# Side-chain substitutions in a nanobody against a PadR regulator

The target was the PadR N-terminal domain-containing transcription regulator from Bacillales.

Target sequence: MGNSKNEHSKDKVYVCSASAPKNLLIPCVLLLLRRMSNYGYQIVHDLVEFGFSSIDPGYVYRILRQLESEKFVQSRWEVSSGGPPKRMYSITDVGNEYLDTWSQALEKYQYTLKRFFSMYERLLFSSTENKK

Starting nanobody, numbered sequentially along the chain: QVQLQESGGGLVQAGGSLRLSCAASGSIDDYDAMTWYRQAPGKQREWVATMNDDGQLFYASSVEGRFTLSRDNAKNTVYLQMNSLKPEDTAVYYCNLGDDDDDYWGQGTQVTVSS

The two are predicted to dock like this:
Amino acid sequence: MGNSKNEHSKDKVYVCSASAPKNLLIPCVLLLLRRMSNYGYQIVHDLVEFGFSSIDPGYVYRILRQLESEKFVQSRWEVSSGGPPKRMYSITDVGNEYLDTWSQALEKYQYTLKRFFSMYERLLFSSTENKK
Amino acid sequence: QVQLQESGGGLVQAGGSLRLSCAASGSIDDYDAMTWYRQAPGKQREWVATMNDDGQLFYASSVEGRFTLSRDNAKNTVYLQMNSLKPEDTAVYYCNLGDDDDDYWGQGTQVTVSS
């Protein structure tokens, strides 16, 4: 890193910048594959539906390969007329079970966020009322 | 970073044979596929053949039965054996090594088939 180093480690980027955890891509990839089997490039494209500000395609492909190595997804080569074959990914039964555990965990996180914003808004209103 | 080098092109009479080589500077096992493309003057680049990471072989209909892919793992090299060559096979042949998003290309090797 050049001297442009006013920042320190990559881990502090999560603390210093308010951004979603990176592991959130795993359940989103699985959910897209539950919706339909698809090619890797289309999965990368469709991830914008979840509001990610930028997506590193290489990281998504590593997630897909890791999920395949763990048997949560599988892939097959599909022949197209006139072009090179492409790898199509599908979620497995075990992968669907894994996605359901993610859904439960995310629901708890969503509830935590709801409580956070409820408290944040109450403190704003309380402060505003006290001033009047 | 992988570098690719094609070789084995040249001038050959119709009906003849050539074997193209694509040598990689590093391991090709980390990638999904090794693919041959070709581009004739004034035409779009066209897919020729693919070897995937499971060793399955796929061919364009225009070359199926005439071209054969093979691999030498010890040399990180993929071969395209081209038999029964036709003037229509005249093109620059490129090898490509990649997965869905990362592509590495060679410089190309000229194949010219005279009638």

All structures and all effects of sequence changes described here were predicted by computer, and none was measured.

## The loops around target Trp77

The first design had glycine in place of Asp30, leucine in place of Tyr31 and alanine in place of Asn52. The two CDR1 residues had made no steady contact, while Asn52 in CDR2 had rested against target Trp77. Together, the substitutions pushed predicted binding upward, and all three entered the running best.

Ala52 stayed against Trp77, which gained packing from binder Ala33 and a hydrogen bond from binder Asp53. Gly30 grazed target Arg65, Leu31 made no steady contact, and binder Asp32 lost its salt bridge to Arg65. A smaller residue at 52 may have let its neighbours approach the indole ring, although no substitution was tested alone.

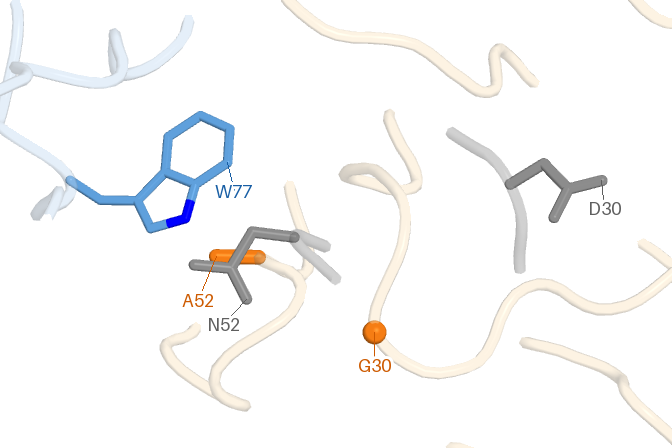
Alanine in place of Asn52 and glycine in place of Asp30, with old side chains gray, new ones orange and target Trp77 blue. Dashes in these pictures mark polar contacts in a single prediction; the text goes by what most predictions agree on, which may be fewer bonds.

Next came tryptophan in place of Gly98, a CDR3 residue with no steady target contact. The nanobody was expected to bind about as tightly as the running best, which was retained. The large ring found no lasting partner.

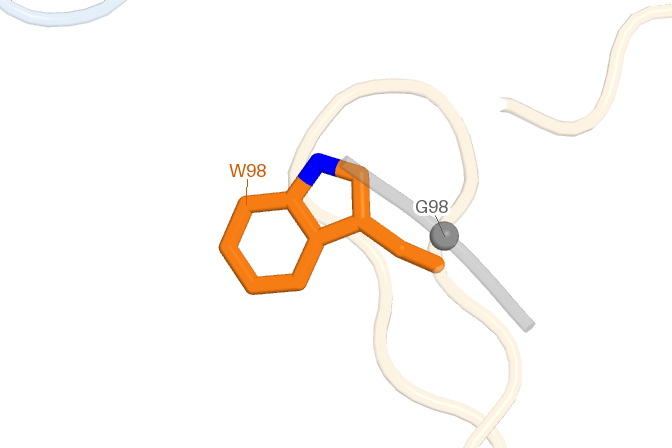
Tryptophan in place of Gly98, with no target residue near enough to draw.

Another design combined valine in place of Ala33, glutamate in place of Asp54 and valine in place of Tyr104. Ala33 had packed on target Trp77, Asp54 had brushed it, and Tyr104 had lacked steady contact. The predicted effect on affinity was detrimental. In a different pose, Val33 met target Tyr61, while Glu54 skimmed target Trp77 and Pro84 through Lys86. A branched side chain at 33 may have been too bulky beside Trp77.

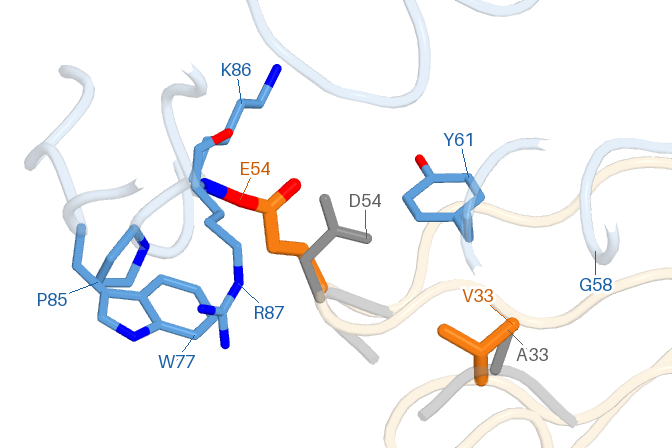
Glutamate in place of Asp54 and valine in place of Ala33, with the old binder overlaid on the new pose near target Tyr61, Trp77 and Pro85.

## CDR2 and the target's proline loop

Tyrosine in place of Thr50 and threonine in place of Phe58 were tried with arginine in place of Asp103. Thr50 had touched target Pro85, Phe58 had lain across target Trp77, Val79 and Pro85, and Asp103 had no steady partner. The combination drove predicted binding sharply downward, and no reliable pose emerged. Crowding at 50 and loss of the ring at 58 were both plausible causes.

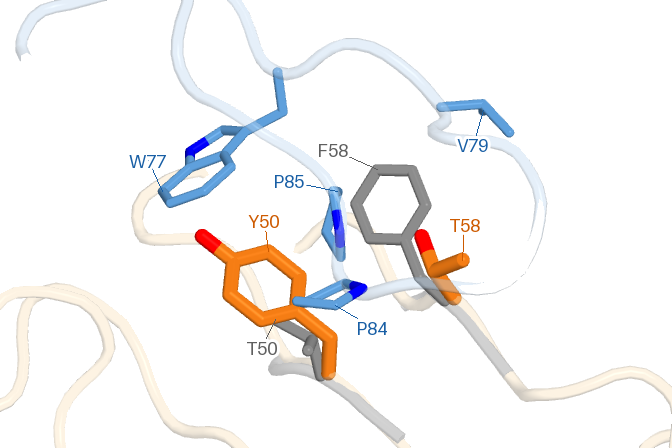
Tyrosine in place of Thr50 and threonine in place of Phe58, overlaid on the earlier pose beside target Trp77, Val79, Pro84 and Pro85.

Glutamine in place of Asp32 changed a CDR1 residue that then had no steady contact. Computed binding remained about as tight as in the running best, and the substitution was not kept. Gln32 leaned on target Arg65, apparently adding little.

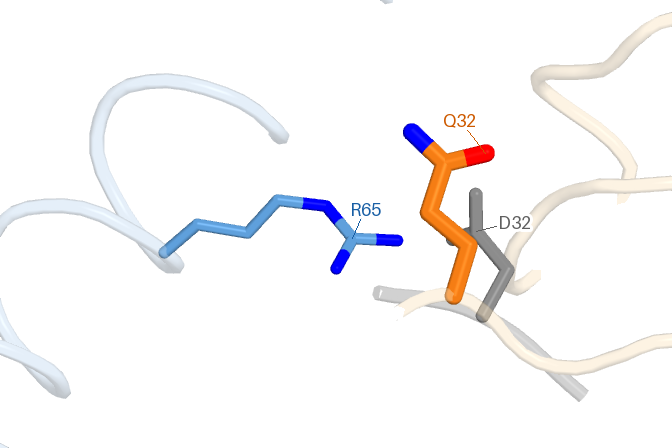
Glutamine in place of Asp32, beside target Arg65.

Alanine in place of Asp102 removed a CDR3 charge that had no regular target partner. No effect on affinity was predicted, and the running best stood. Ala102 also lacked steady contact, suggesting that this charge was dispensable.

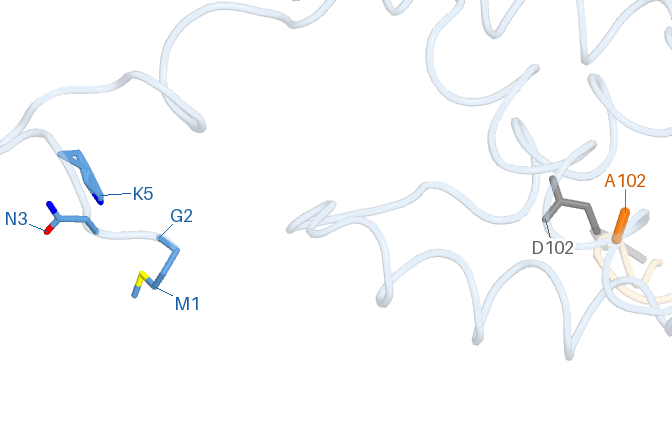
Alanine in place of Asp102, with target Met1, Gly2, Asn3 and Lys5.

Leucine in place of Phe58 altered only the residue covering target Trp77, Val79 and Pro85. It sent predicted binding steeply downward, leaving no dependable pose. Because leucine is also hydrophobic, the patch probably required the broad, flat face of an aromatic ring.

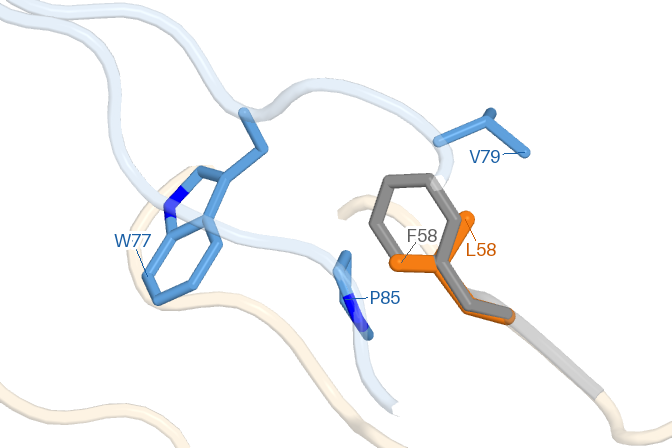
Leucine in place of Phe58, overlaid on the earlier pose with target Trp77, Val79 and Pro85.

## CDR3 and the target helix

Threonine in place of Asp99 changed another CDR3 residue without steady contact. The nanobody was predicted to bind more tightly, and this design became the running best. Thr99 itself did not engage the target, but binder Asp100 and Asp101 gained salt bridges to target Arg65 and Arg62, respectively. Removing one charge from a run of aspartates may have helped the loop present its other carboxylates to the helix.

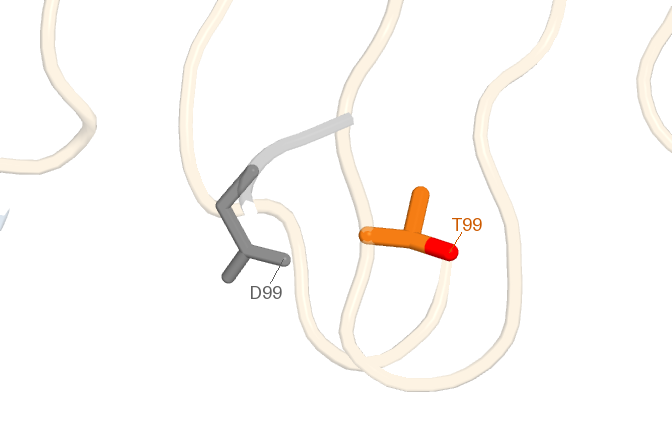
Threonine in place of Asp99, with the old binder overlaid on the new pose and no target residue near enough to draw.

The following design carried tyrosine in place of Asp32, asparagine in place of Ala52 and phenylalanine in place of Asp100. Asp32 had by then paired with target Arg87 and, like Ala52, touched target Trp77. Asp100 had packed on target Tyr61 and Arg65, forming a salt bridge with the latter. The expected effect on affinity was severely detrimental, with no trustworthy pose. Two salt bridges had been given up for bulky rings, a likely cost, though the reversal at 52 may have contributed.

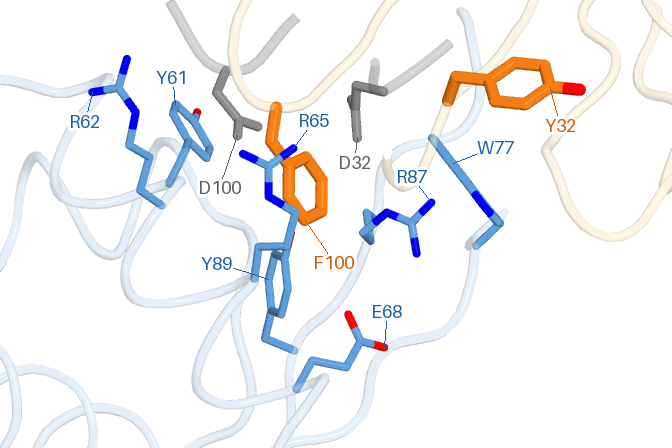
Phenylalanine in place of Asp100 and tyrosine in place of Asp32, among target Tyr61, Arg62, Arg65, Trp77 and Arg87.

Asparagine in place of Asp54 neutralized a CDR2 residue that only brushed target Trp77. Predicted binding essentially did not move, and the running best was unchanged. Asn54 made the same glancing contact, so the charge seemed unimportant.

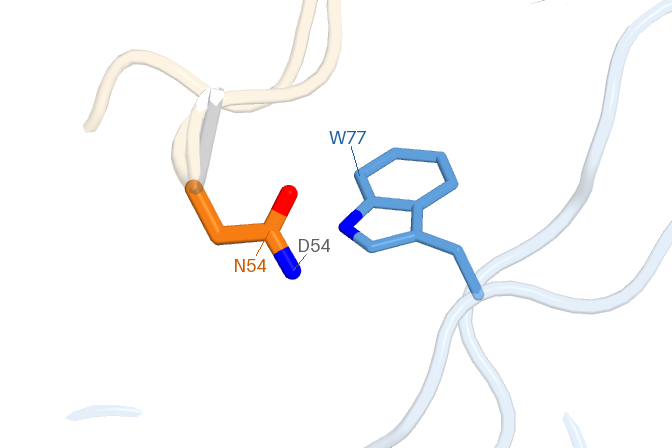
Asparagine in place of Asp54, beside target Trp77.

Methionine in place of Asp32, leucine in place of Asp53 and isoleucine in place of Asp100 were then combined. The first two aspartates had formed salt bridges with target Arg87 and the third with target Arg65, and Asp53 had also hydrogen-bonded to target Trp77. This nanobody was expected to bind far less tightly. In a new pose, Met32 lay on target Tyr61 and Arg87, Leu53 on Trp77, and Ile100 on Trp77 and Arg87. Nonpolar packing apparently could not replace the charge pairing.

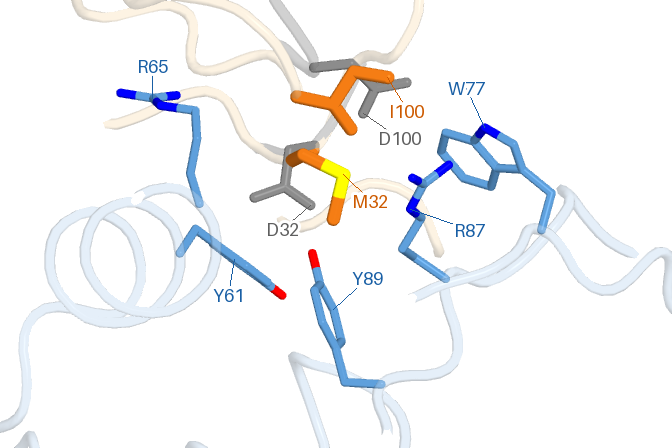
Isoleucine in place of Asp100 and methionine in place of Asp32, with the old binder overlaid on the new pose near target Tyr61, Arg65, Trp77 and Arg87.

Tyrosine in place of Phe58, on the target's Trp77 patch, accompanied tyrosine in place of Asp101, the partner of target Arg62. The computed effect on affinity was detrimental. Tyr58 preserved the ring's contacts, but Tyr101 packed on target Pro57 and Tyr61, and neither CDR3 salt bridge survived. That loss was the likelier cause, although the added hydroxyl at 58 could not be excluded.

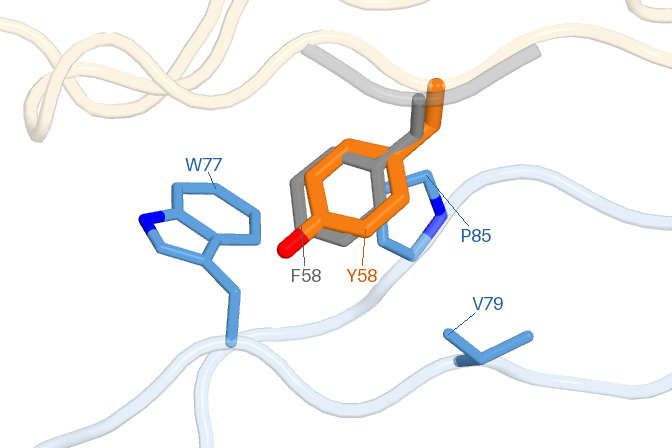
Tyrosine in place of Phe58, against target Trp77, Val79 and Pro85.

Tryptophan in place of Gly98, which still lacked steady contact, was revisited alongside Thr99. This time it pushed predicted binding downward. Trp98 again had no lasting partner, so the contacts did not explain the decline.

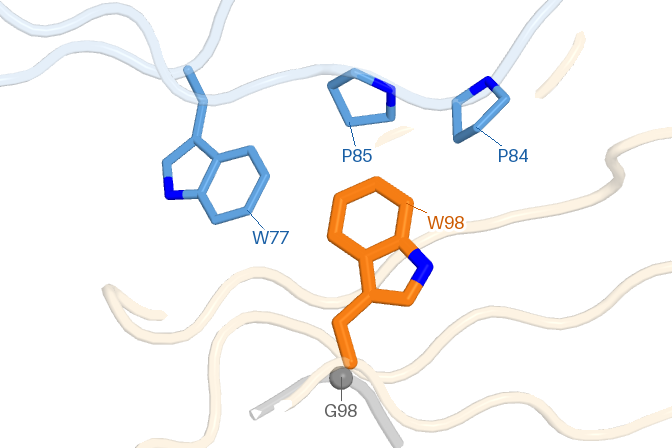
Tryptophan in place of Gly98, with target Trp77, Pro84 and Pro85.

## The target's arginines

Glutamine in place of Asp32 returned, together with histidine in place of Tyr104. Asp32 had touched target Trp77 and paired with target Arg87, whereas Tyr104 had no steady contact. The nanobody was predicted to bind more tightly, and both substitutions joined the running best. Gln32 hydrogen-bonded to Arg87, while His104 remained unengaged. A neutral amide may have sufficed because binder Asp53 already balanced that arginine, but the gain could not be assigned to either substitution.

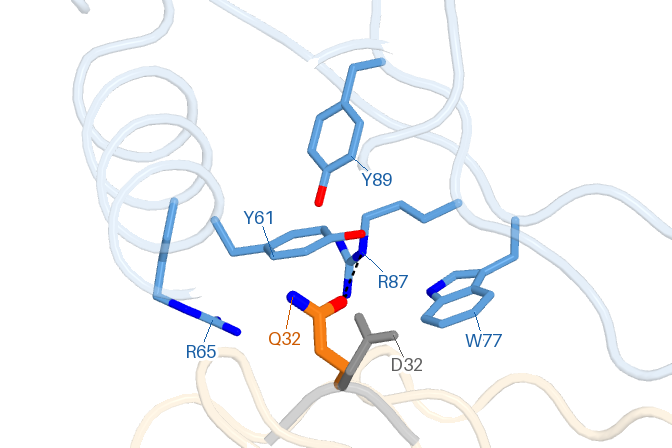
Glutamine in place of Asp32, among target Tyr61, Arg65, Trp77, Arg87 and Tyr89.

Valine in place of Phe58 and leucine in place of Asp101 changed the residues facing target Trp77 and Arg62, respectively. The predicted effect on affinity was strongly detrimental, and the complex had no reliable pose. Given the leucine result at 58, losing the ring may have been enough, even before the lost salt bridge.

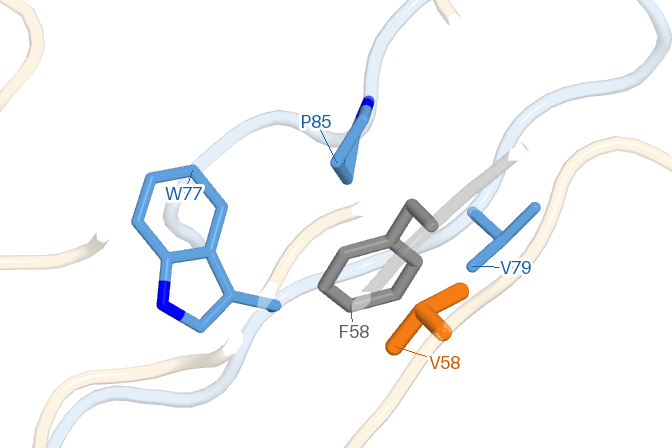
Valine in place of Phe58, beside target Trp77, Val79 and Pro85.

A further design had valine in place of Leu31, histidine in place of Asp53 and glutamate in place of Asp100. Leu31's backbone had hydrogen-bonded to target Arg65, Asp53 had held target Trp77 and Arg87, and Asp100 had paired with Arg65 while touching target Tyr61 and Arg62. Predicted binding fell steeply. His53 hydrogen-bonded to Arg87, but Val31 and Glu100 made no steady contact. Binder Gln32 moved from Arg87 to Tyr61, and binder Asp101 lost Arg62. Keeping a negative charge at 100 did not preserve the network, which may have depended on side-chain length.

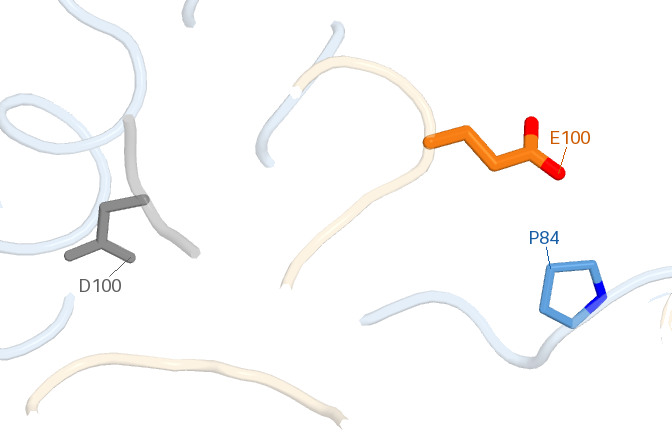
Glutamate in place of Asp100, with the old binder overlaid on the new pose near target Pro84.

Serine in place of Gly30, tyrosine in place of Phe58 and glycine in place of Asp100 followed. Gly30's backbone and Asp100's carboxylate had both held target Arg65, and Phe58 had covered the target's Trp77 patch. Binding was expected to be much weaker. Tyr58 kept its contacts in a shifted pose, but Ser30 only grazed Arg65 and Gly100 had no steady partner. Binder Leu31, Gln32 and Asp101 also lost their bonds to the arginines, suggesting that these polar contacts supported one another.

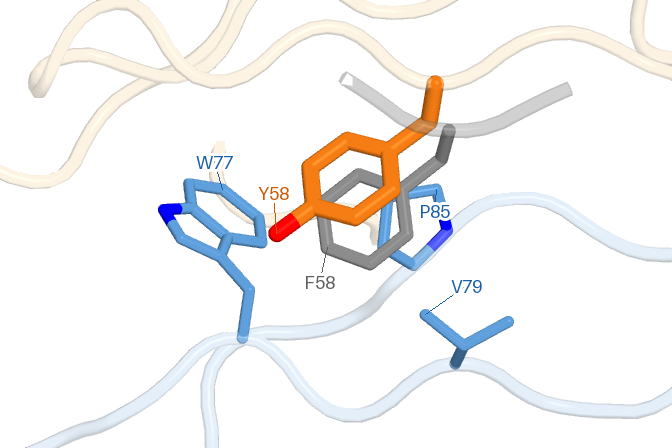
Tyrosine in place of Phe58, with target Trp77, Val79 and Pro85.

Valine in place of Asp54, serine in place of Asp100 and glutamine in place of Asp101 changed the light contact with target Trp77 and the partners of target Arg65 and Arg62. The modelled effect on affinity was detrimental. The nanobody docked differently, with Val54 against target Tyr41 and Lys86, Ser100 skimming target Arg65 and Arg87, and Gln101 brushing Arg65. Neutral polar groups seemed unable to anchor CDR3 as the carboxylates had.

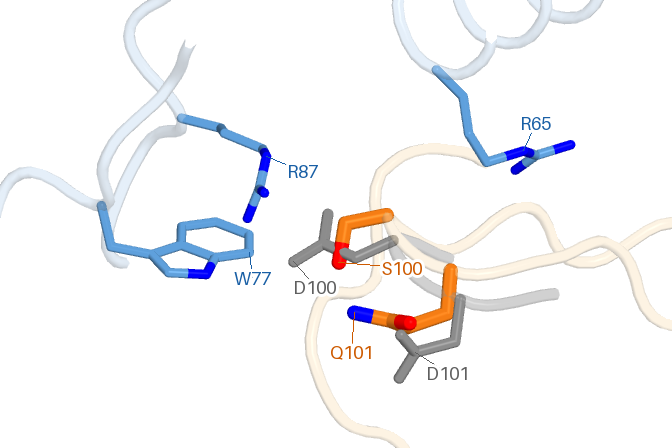
Serine in place of Asp100 and glutamine in place of Asp101, with the old binder overlaid on the new pose near target Arg65, Trp77 and Arg87.

## What the target wants from a binder

The best design overall carried Gly30, Leu31, Gln32, Ala52, Thr99 and His104. It was predicted to bind far better than the starting nanobody, with moderate confidence in the interface.

Final sequence: QVQLQESGGGLVQAGGSLRLSCAASGSIDGLQAMTWYRQAPGKQREWVATMADDGQLFYASSVEGRFTLSRDNAKNTVYLQMNSLKPEDTAVYYCNLGTDDDDHWGQGTQVTVSS

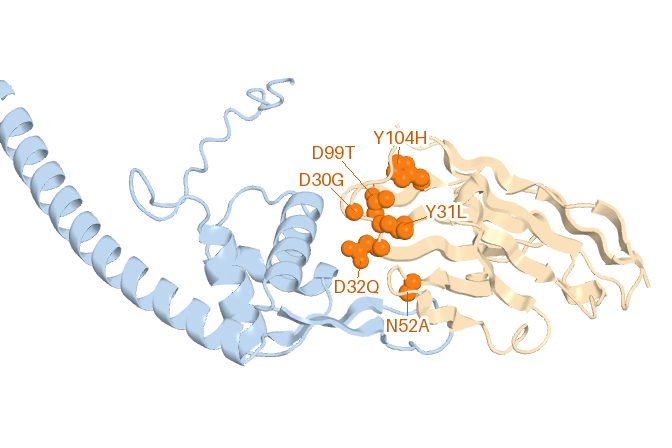
The final complex, with the target pale blue, the binder pale orange and the side chains that differ from the start as orange spheres.

The predictions favored close packing on the target's strand and proline loop. Binder Phe58 covered target Trp77, Val79 and Pro85, flanked by small alanines at 33 and 52, while binder Trp47 and Thr50 met the loop. They also favored a polar partner for each of three target arginines: Asp53 and Gln32 for Arg87, Asp101 for Arg62, and Asp100 with the backbone of residues 30 and 31 for Arg65.

The predictions argued against non-aromatic residues at 58, tryptophan at 98 alongside Thr99, and replacing the aspartates at 53, 100 or 101, although those three were only changed in combinations. Charges without a salt bridge were more expendable: removing one at 54 or 102 made no predicted difference, and doing so at 99 helped.